# Designing a Minibinder against a Bacterial ArsR-Family Regulator

The target is a DNA-binding transcriptional regulator of the ArsR family, from Bacteria, and the binder is a small helical protein of 64 residues.

Target sequence: MKEPIKLNVEDLDAFSVEIELMSNFFKMLADPTRLRILLFLGDEEICVNDIASGINMTKSAVSHQLALLRTARLIKNRKVGKEVYYSLADEHVKVLIEAAFEHVNEK

Starting binder sequence, the first reference: SPLMELEELADEYGEVMLAKGATYDEIEKVKDIYWAQFDAATNDAEKDKVNDDFEALIQEAKNQ

This is the structural model for those sequences.
């Protein structure tokens, strides 16, 4: 595993693959509906029905967005019996979303 | 349920295609198509047909 990157990078060509992956990752976040889901999840594990109720969307529409977020590894799921619960994929995703939210509220 | 099956198929498709080097955008376009067909379906038989078609696509991708 590579060490965390420090800004003021001198050899950007060495990170061309990572830069492209980062670009695609941010493209997945550039959607208000997906951001609403991520903010709603927070630190919780929540099933599709409760996400749908919480953000006022149909179950099918939420299910669709969750499938896209899952592919991008922005969320994860866990099955408990017949129920599926969704949460933010890891602490990095949480920190990123929180930082972005704080940034847009700065004056 | 047919929606849960669609969710499982979409996850499998995503995993298969990521392993083959597909981008998130390419995978998203396919998922968009199958959700649009699923939402247009008016009964469970039509929804099952959509899921059957998606499963066939996944099997074809695995056989490449």

The structures and binding effects described here were all computed; none was measured.

## Arginine in place of Lys31

Once arginine replaces Lys31 in the binder's second helix, affinity is predicted to be higher than the reference's. Lys31 hydrogen-bonds to the target's Ala67 backbone and to Thr71, and its chain lies against Leu68. Arg31 keeps both hydrogen bonds but rests on Ala67 instead. Arginine's larger polar group may serve this mixed surface better, though the contacts change little. This design becomes the reference.

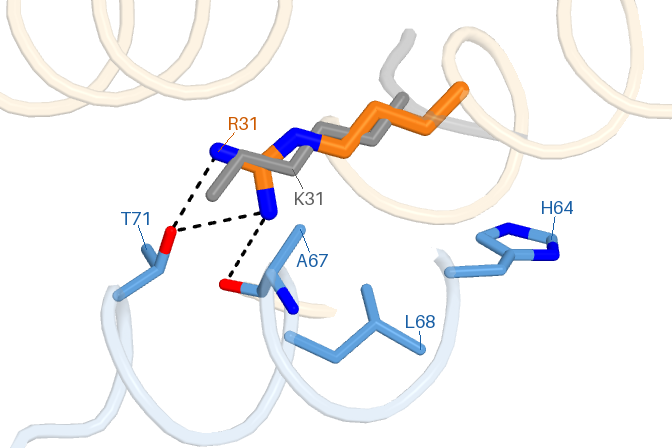
Arginine in place of Lys31, with the old side chain in gray, the new one in orange and target residues His64, Ala67, Leu68 and Thr71 in blue. Here and below, any dashes link polar atoms that lie close in one sampled model; the text goes by what most predictions agree on, which may be fewer bonds.

## Lysine in place of Glu28

Per the model, lysine in place of Glu28, also in the second helix, probably enhances recognition of the target. Glu28 forms a salt bridge with the target's Arg34 and touches Leu68. Lys28 keeps only the Leu68 contact, since its positive charge cannot pair with arginine. The contacts therefore do not explain the predicted gain. The swap is kept, and the reference now carries Lys28 and Arg31.

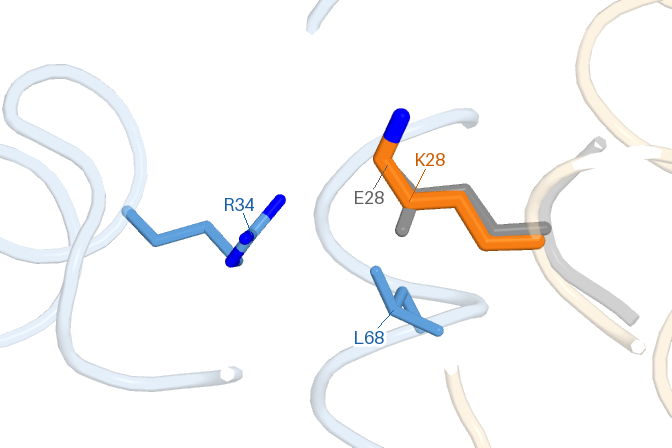
Lysine in place of Glu28, near Arg34 and Leu68 of the target.

## Aspartate in place of Ala10

Per the model, aspartate in place of Ala10 probably lowers affinity for the target, and by a large margin. Ala10, in the binder's first helix, makes only slight contact with the target's Ala67. With Asp10 the model no longer settles on a reliable placement of the binder. A likely reason is that a charged, bulkier side chain is poorly suited to a spot beside a small nonpolar residue. The reference stands.

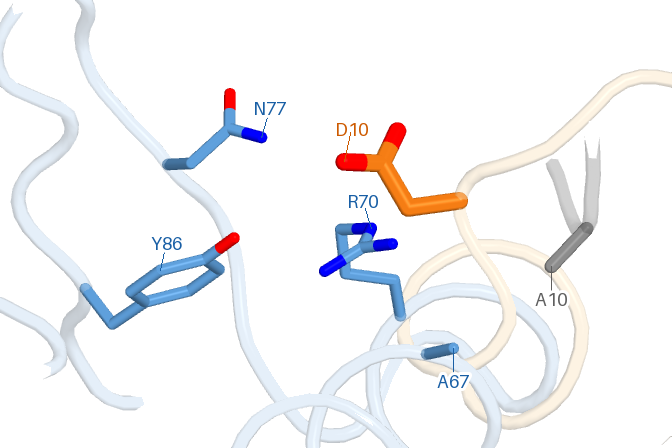
Aspartate in place of Ala10, laid onto the earlier design's pose, with Ala67, Arg70, Asn77 and Tyr86 of the target.

## Phenylalanine in place of Tyr24

Phenylalanine in place of Tyr24 in the binder: likely on par with the reference. Tyr24, in the second helix, lies against the target's Asn24, Met28, Thr71 and Ala72, and Phe24 touches the same four residues. The two side chains differ only by a hydroxyl, so the ring probably does most of the work here. With no predicted gain, the design is not carried forward, and Tyr24 stays.

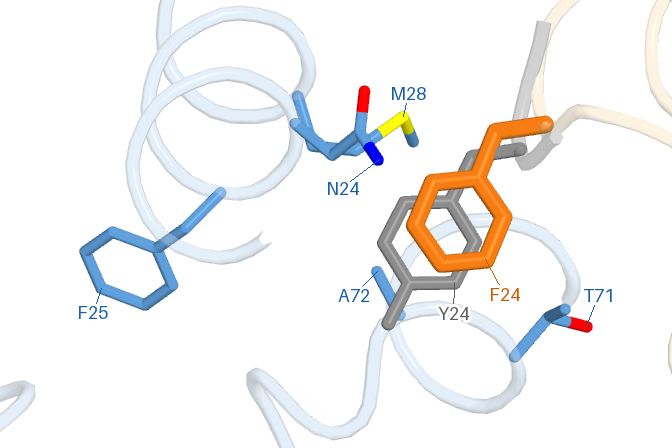
Phenylalanine in place of Tyr24, beside Asn24, Phe25, Met28, Thr71 and Ala72 of the target.

## Histidine in place of Tyr24

Here histidine in place of Tyr24 is predicted to lower binding sharply. The tyrosine's contacts with the target's Asn24, Met28, Thr71 and Ala72 cannot be traced in the new design, because its modelled pose is not dependable. Histidine is aromatic too, but its ring is smaller and more polar, which probably suits this partly nonpolar surface less well. The reference is unchanged.

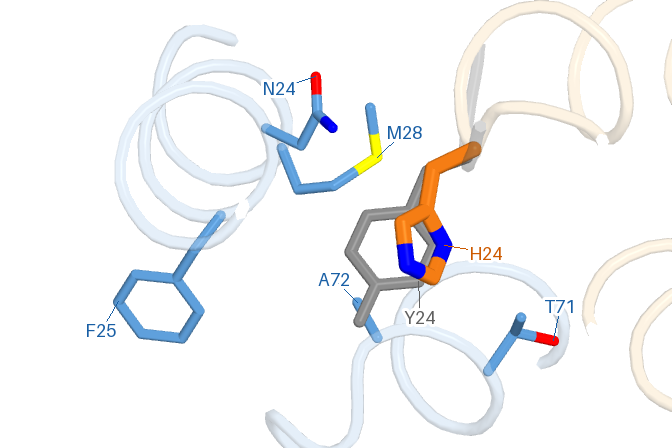
Histidine in place of Tyr24, laid onto the earlier design's pose, with Asn24, Phe25, Met28, Thr71 and Ala72 of the target.

## Tryptophan in place of Glu7

Binding with tryptophan in place of Glu7 is predicted to worsen greatly. Glu7, in the first helix, hydrogen-bonds to the target's Ser63 and also rests against it. Tryptophan gives up the carboxylate for a much larger, mostly nonpolar ring system, and the model finds no position for the binder that it trusts. Size and lost polarity are both plausible causes. Glu7 remains in the reference.

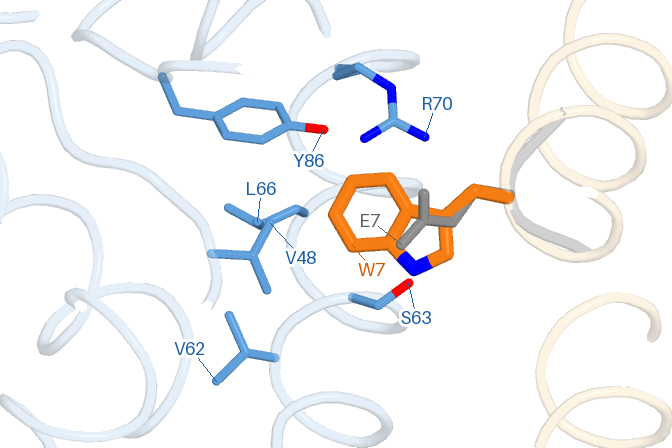
Tryptophan in place of Glu7, laid onto the earlier design's pose, with Val48, Val62, Ser63, Leu66, Arg70 and Tyr86 of the target.

## Phenylalanine in place of Leu3

Once phenylalanine replaces Leu3, near the start of the first helix, affinity is predicted to be far lower. Leu3 touches the target's Lys59, Ser60 and Ser63. Phe3 keeps the two serines but loses Lys59, and the binder's neighboring Glu7 no longer rests against Ser63. The broader, rigid ring probably fits this spot less well than leucine's compact chain. The reference keeps Leu3.

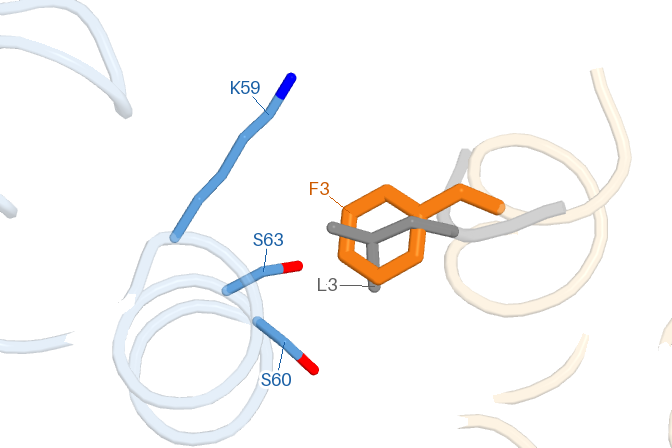
Phenylalanine in place of Leu3, near Lys59, Ser60 and Ser63 of the target.

## Tyrosine in place of Leu3

Per the model, tyrosine in place of Leu3 probably impairs recognition of the target, again severely. Leucine's contacts with the target's Lys59, Ser60 and Ser63 have no dependable replacement, as the predicted pose is too uncertain to read. Tyrosine brings a ring as bulky as phenylalanine's, plus a hydroxyl, and the nearby serines do not appear to make up for the size. The reference is retained.

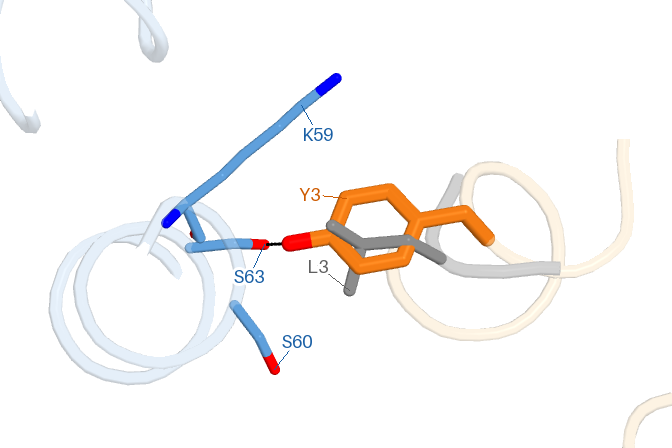
Tyrosine in place of Leu3, near Lys59, Ser60 and Ser63 of the target.

## Methionine in place of Lys28

Per the model, methionine in place of Lys28 probably lowers affinity for the target by a wide margin. Lys28 has one listed contact, with the target's Leu68. Methionine is nonpolar and might be expected to suit a leucine, yet the model cannot place this binder with confidence. Losing the positive charge may matter, but the single contact does not show why. Lys28 stays.

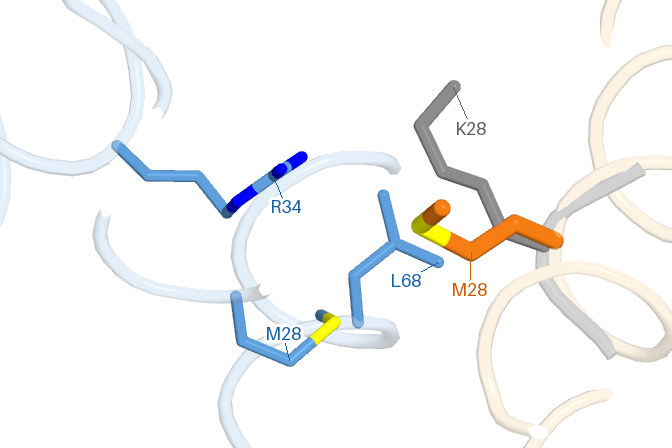
Methionine in place of Lys28, near Met28, Arg34 and Leu68 of the target.

## Tyrosine in place of Trp35

Tyrosine in place of Trp35 in the binder: likely a much poorer binder than the reference. Trp35, in the second helix, hydrogen-bonds to the target's Ser60, at both its backbone and its side chain, and lies against Ser63 and His64. None of this can be confirmed for Tyr35, whose pose is unreliable. Tyrosine can still form hydrogen bonds, but its ring is smaller, so it probably fills the site less fully. The reference keeps Trp35.

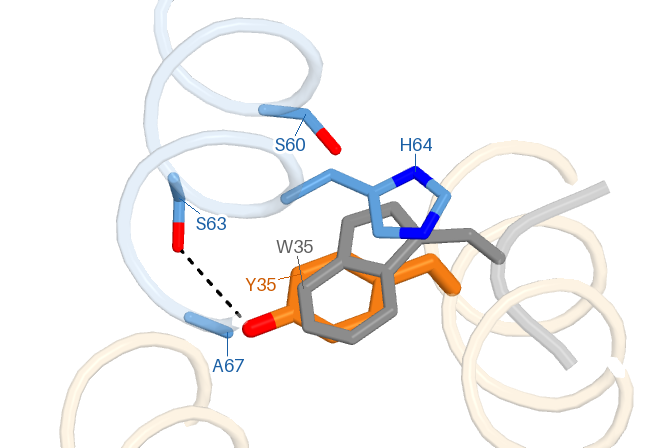
Tyrosine in place of Trp35, near Ser60, Ser63, His64 and Ala67 of the target.

## Phenylalanine in place of Trp35

Here phenylalanine in place of Trp35 is predicted to lower binding by a large amount. The tryptophan's hydrogen bonds to Ser60 of the target are beyond phenylalanine, whose side chain has no polar group, and its ring is smaller as well. The model offers no trustworthy pose, so the separate effects of size and polarity cannot be told apart. The reference does not change.

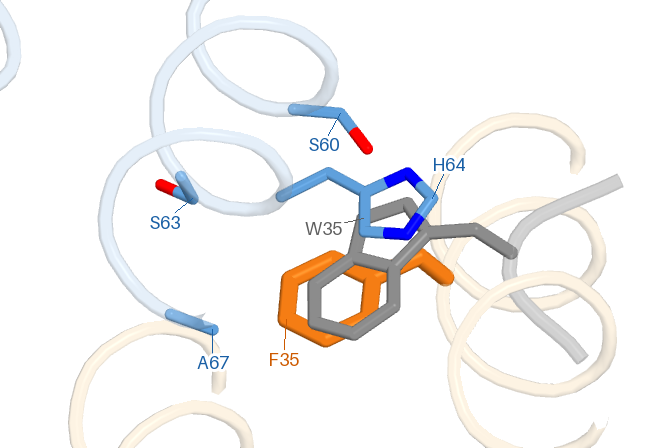
Phenylalanine in place of Trp35, near Ser60, Ser63, His64 and Ala67 of the target.

## Asparagine in place of Tyr24

Binding with asparagine in place of Tyr24 is predicted to worsen greatly. Tyrosine's ring covers the target's Asn24, Met28, Thr71 and Ala72; asparagine is short, polar and has no ring. The binder's placement becomes uncertain in the model, probably because so small a side chain cannot cover the same surface. Tyr24 is kept.

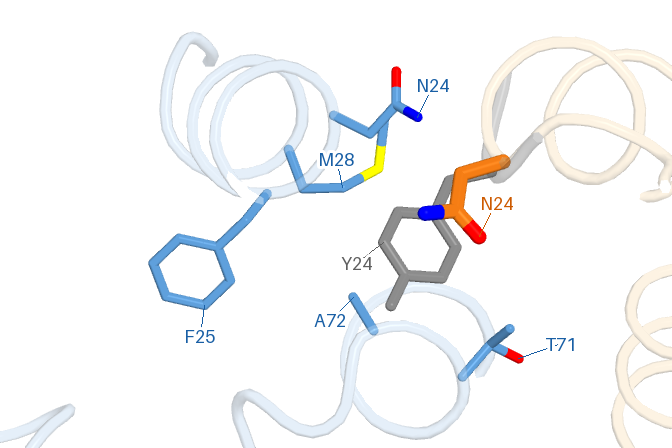
Asparagine in place of Tyr24, laid onto the earlier design's pose, with Asn24, Phe25, Met28, Thr71 and Ala72 of the target.

## Isoleucine in place of Lys28

Once isoleucine replaces Lys28, affinity is predicted to be far lower. The lysine's contact with the target's Leu68 is not reliably replaced, and the modelled pose is doubtful. Like methionine, isoleucine is uncharged and nonpolar, so a charged side chain may be preferred here, though the contacts alone do not prove it. Lys28 remains in the reference.

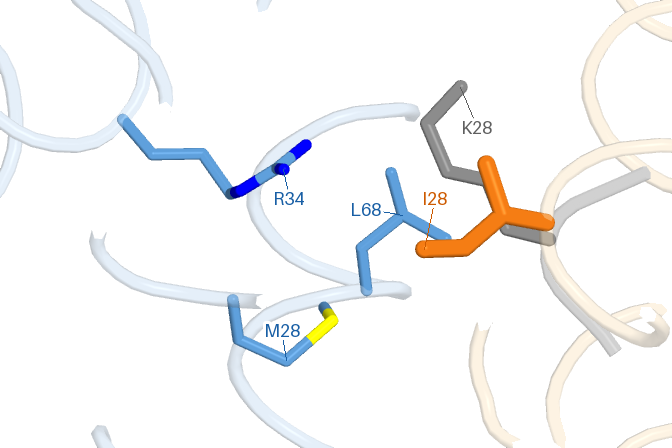
Isoleucine in place of Lys28, near Met28, Arg34 and Leu68 of the target.

## Proline in place of Asp39

Per the model, proline in place of Asp39 probably impairs recognition of the target severely. Asp39, in the second helix, hydrogen-bonds to the target's Ser60. Proline has no polar side chain to do this and tends to disrupt helices, so either effect could explain why no credible pose emerges. The reference keeps Asp39.

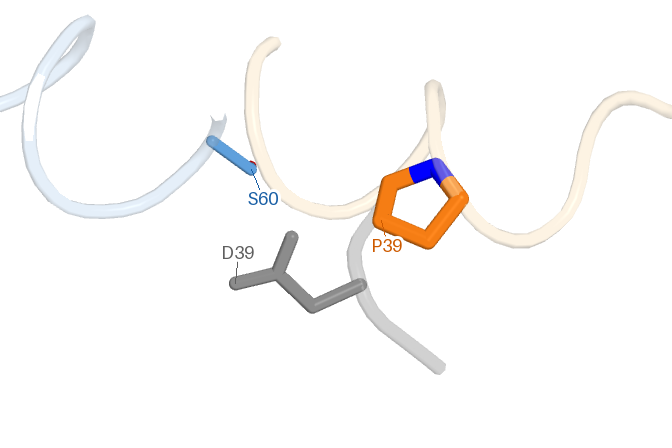
Proline in place of Asp39, near Ser60 of the target.

## Phenylalanine in place of Arg31

Per the model, phenylalanine in place of Arg31 probably boosts affinity for the target, and by a large margin. Arg31's hydrogen bonds to the target's Ala67 backbone and Thr71 disappear, and Phe31 lies against Ala67 and Leu68. Elsewhere, the binder's Ile27 gains contact with Thr71, while Leu3, Leu18 and Trp35 each lose a contact. Covering nonpolar residues with a nonpolar ring probably outweighs the lost hydrogen bonds. This design becomes the reference, with Lys28 and Phe31.

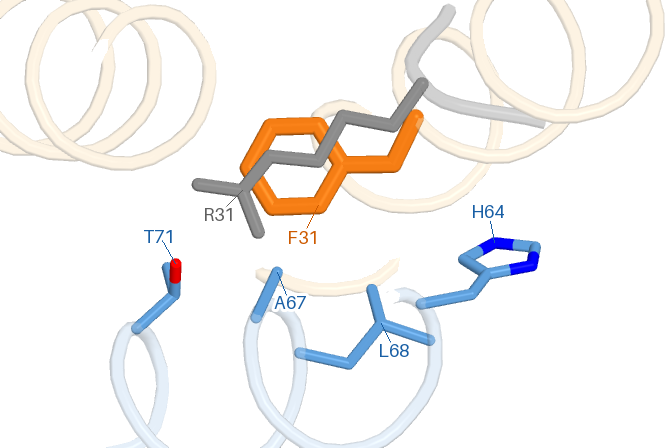
Phenylalanine in place of Arg31, near His64, Ala67, Leu68 and Thr71 of the target.

## Proline in place of Phe31

Proline in place of Phe31 in the binder: likely a far poorer binder than the reference. Phe31's contacts with the target's Ala67 and Leu68 vanish, leaving Pro31 with a faint touch on His64. Ile27 of the binder also loses Thr71. New contacts from Leu3 to Ser60 and from Glu7 to Tyr86 do not appear to compensate. Proline is small and suits a helix interior poorly, a likely cause. Phe31 stays.

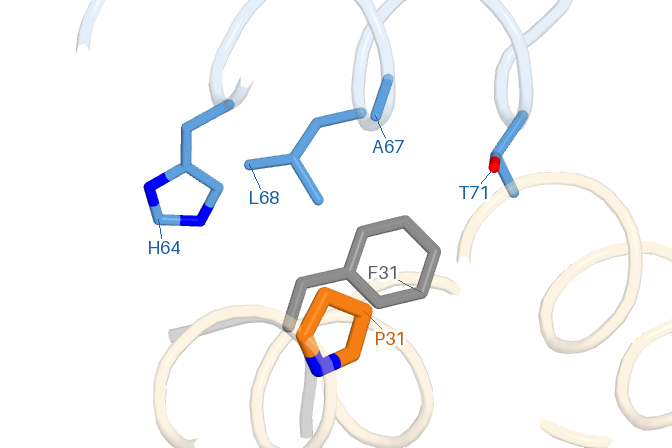
Proline in place of Phe31, near His64, Ala67, Leu68 and Thr71 of the target.

## Phenylalanine in place of Trp35, with Phe31 present

Here phenylalanine in place of Trp35, now tried beside Phe31, is predicted to lower binding greatly. Phe35 still lies against the target's Ser63, His64 and Ala67, as the tryptophan does, but the hydrogen bond to the Ser60 backbone is gone. Leu3 and Leu18 of the binder each gain a contact, without rescuing the design. The missing hydrogen bond is a probable reason. The reference keeps Trp35.

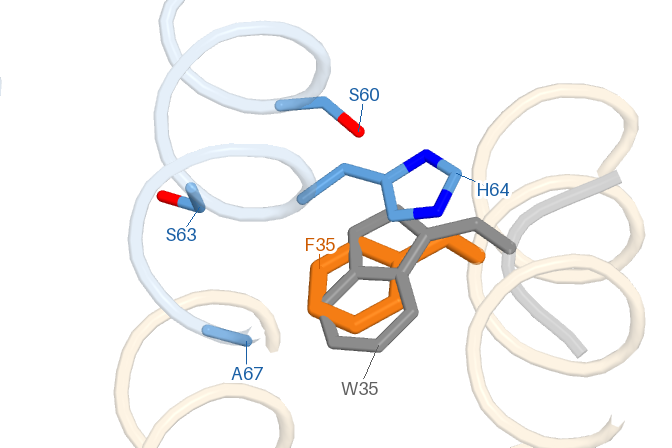
Phenylalanine in place of Trp35 in the design with Phe31, near Ser60, Ser63, His64 and Ala67 of the target.

## Threonine in place of Trp35

Binding with threonine in place of Trp35 is predicted to worsen greatly. Trp35's hydrogen bond to the Ser60 backbone and its contacts with the target's Ser63, His64 and Ala67 give way to a hydrogen bond to His64 and contacts with Ser60 and Ala61. In the first helix, Leu3 and Glu7 lose their hold on Ser63, while Leu6 and Glu7 make new contacts. Threonine is probably too small to fill tryptophan's place. The reference stands.

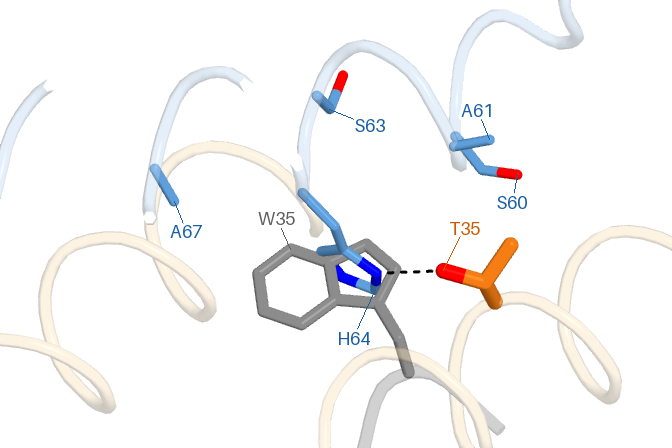
Threonine in place of Trp35, near Ser60, Ala61, Ser63, His64 and Ala67 of the target.

## The best design

The design with Lys28 and Phe31 is the overall best, predicted to bind far better than the starting binder.

Final binder sequence: SPLMELEELADEYGEVMLAKGATYDEIKKVFDIYWAQFDAATNDAEKDKVNDDFEALIQEAKNQ

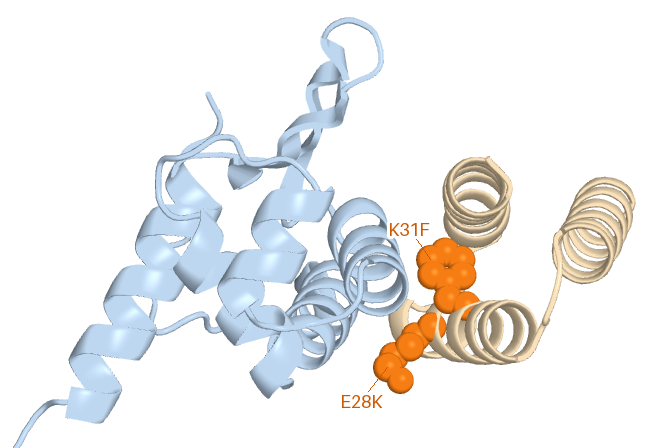
The whole final complex, with the target in pale blue, the binder in pale orange and the side chains that differ from the start shown as orange spheres.

## What this target wants from a binder

The predictions favor a second helix that carries most of the interface. Position 35 wants tryptophan, which combines a broad ring with a hydrogen bond to the target's Ser60 backbone; tyrosine, phenylalanine and threonine all fare far worse. Position 24 wants a largely nonpolar aromatic ring: tyrosine and phenylalanine are about equal, while histidine and asparagine are poor choices. Position 31, facing Ala67 and Leu68, favors phenylalanine over arginine, and arginine over lysine; proline should be avoided.

At position 28, lysine is preferred to glutamate, methionine and isoleucine, for reasons the contacts leave open. Asp39 is best kept for its hydrogen bond to Ser60, although proline, its only tested replacement, may fail simply by disturbing the helix.

On the first helix, the predictions favor compact, nonpolar leucine at position 3 over bulky aromatic rings, polar glutamate at position 7 over tryptophan, and small alanine at position 10 over aspartate. Asp11 and Asp32 also contact the target in the final model, with Arg70 and His64 respectively, but neither was varied, so their importance remains untested.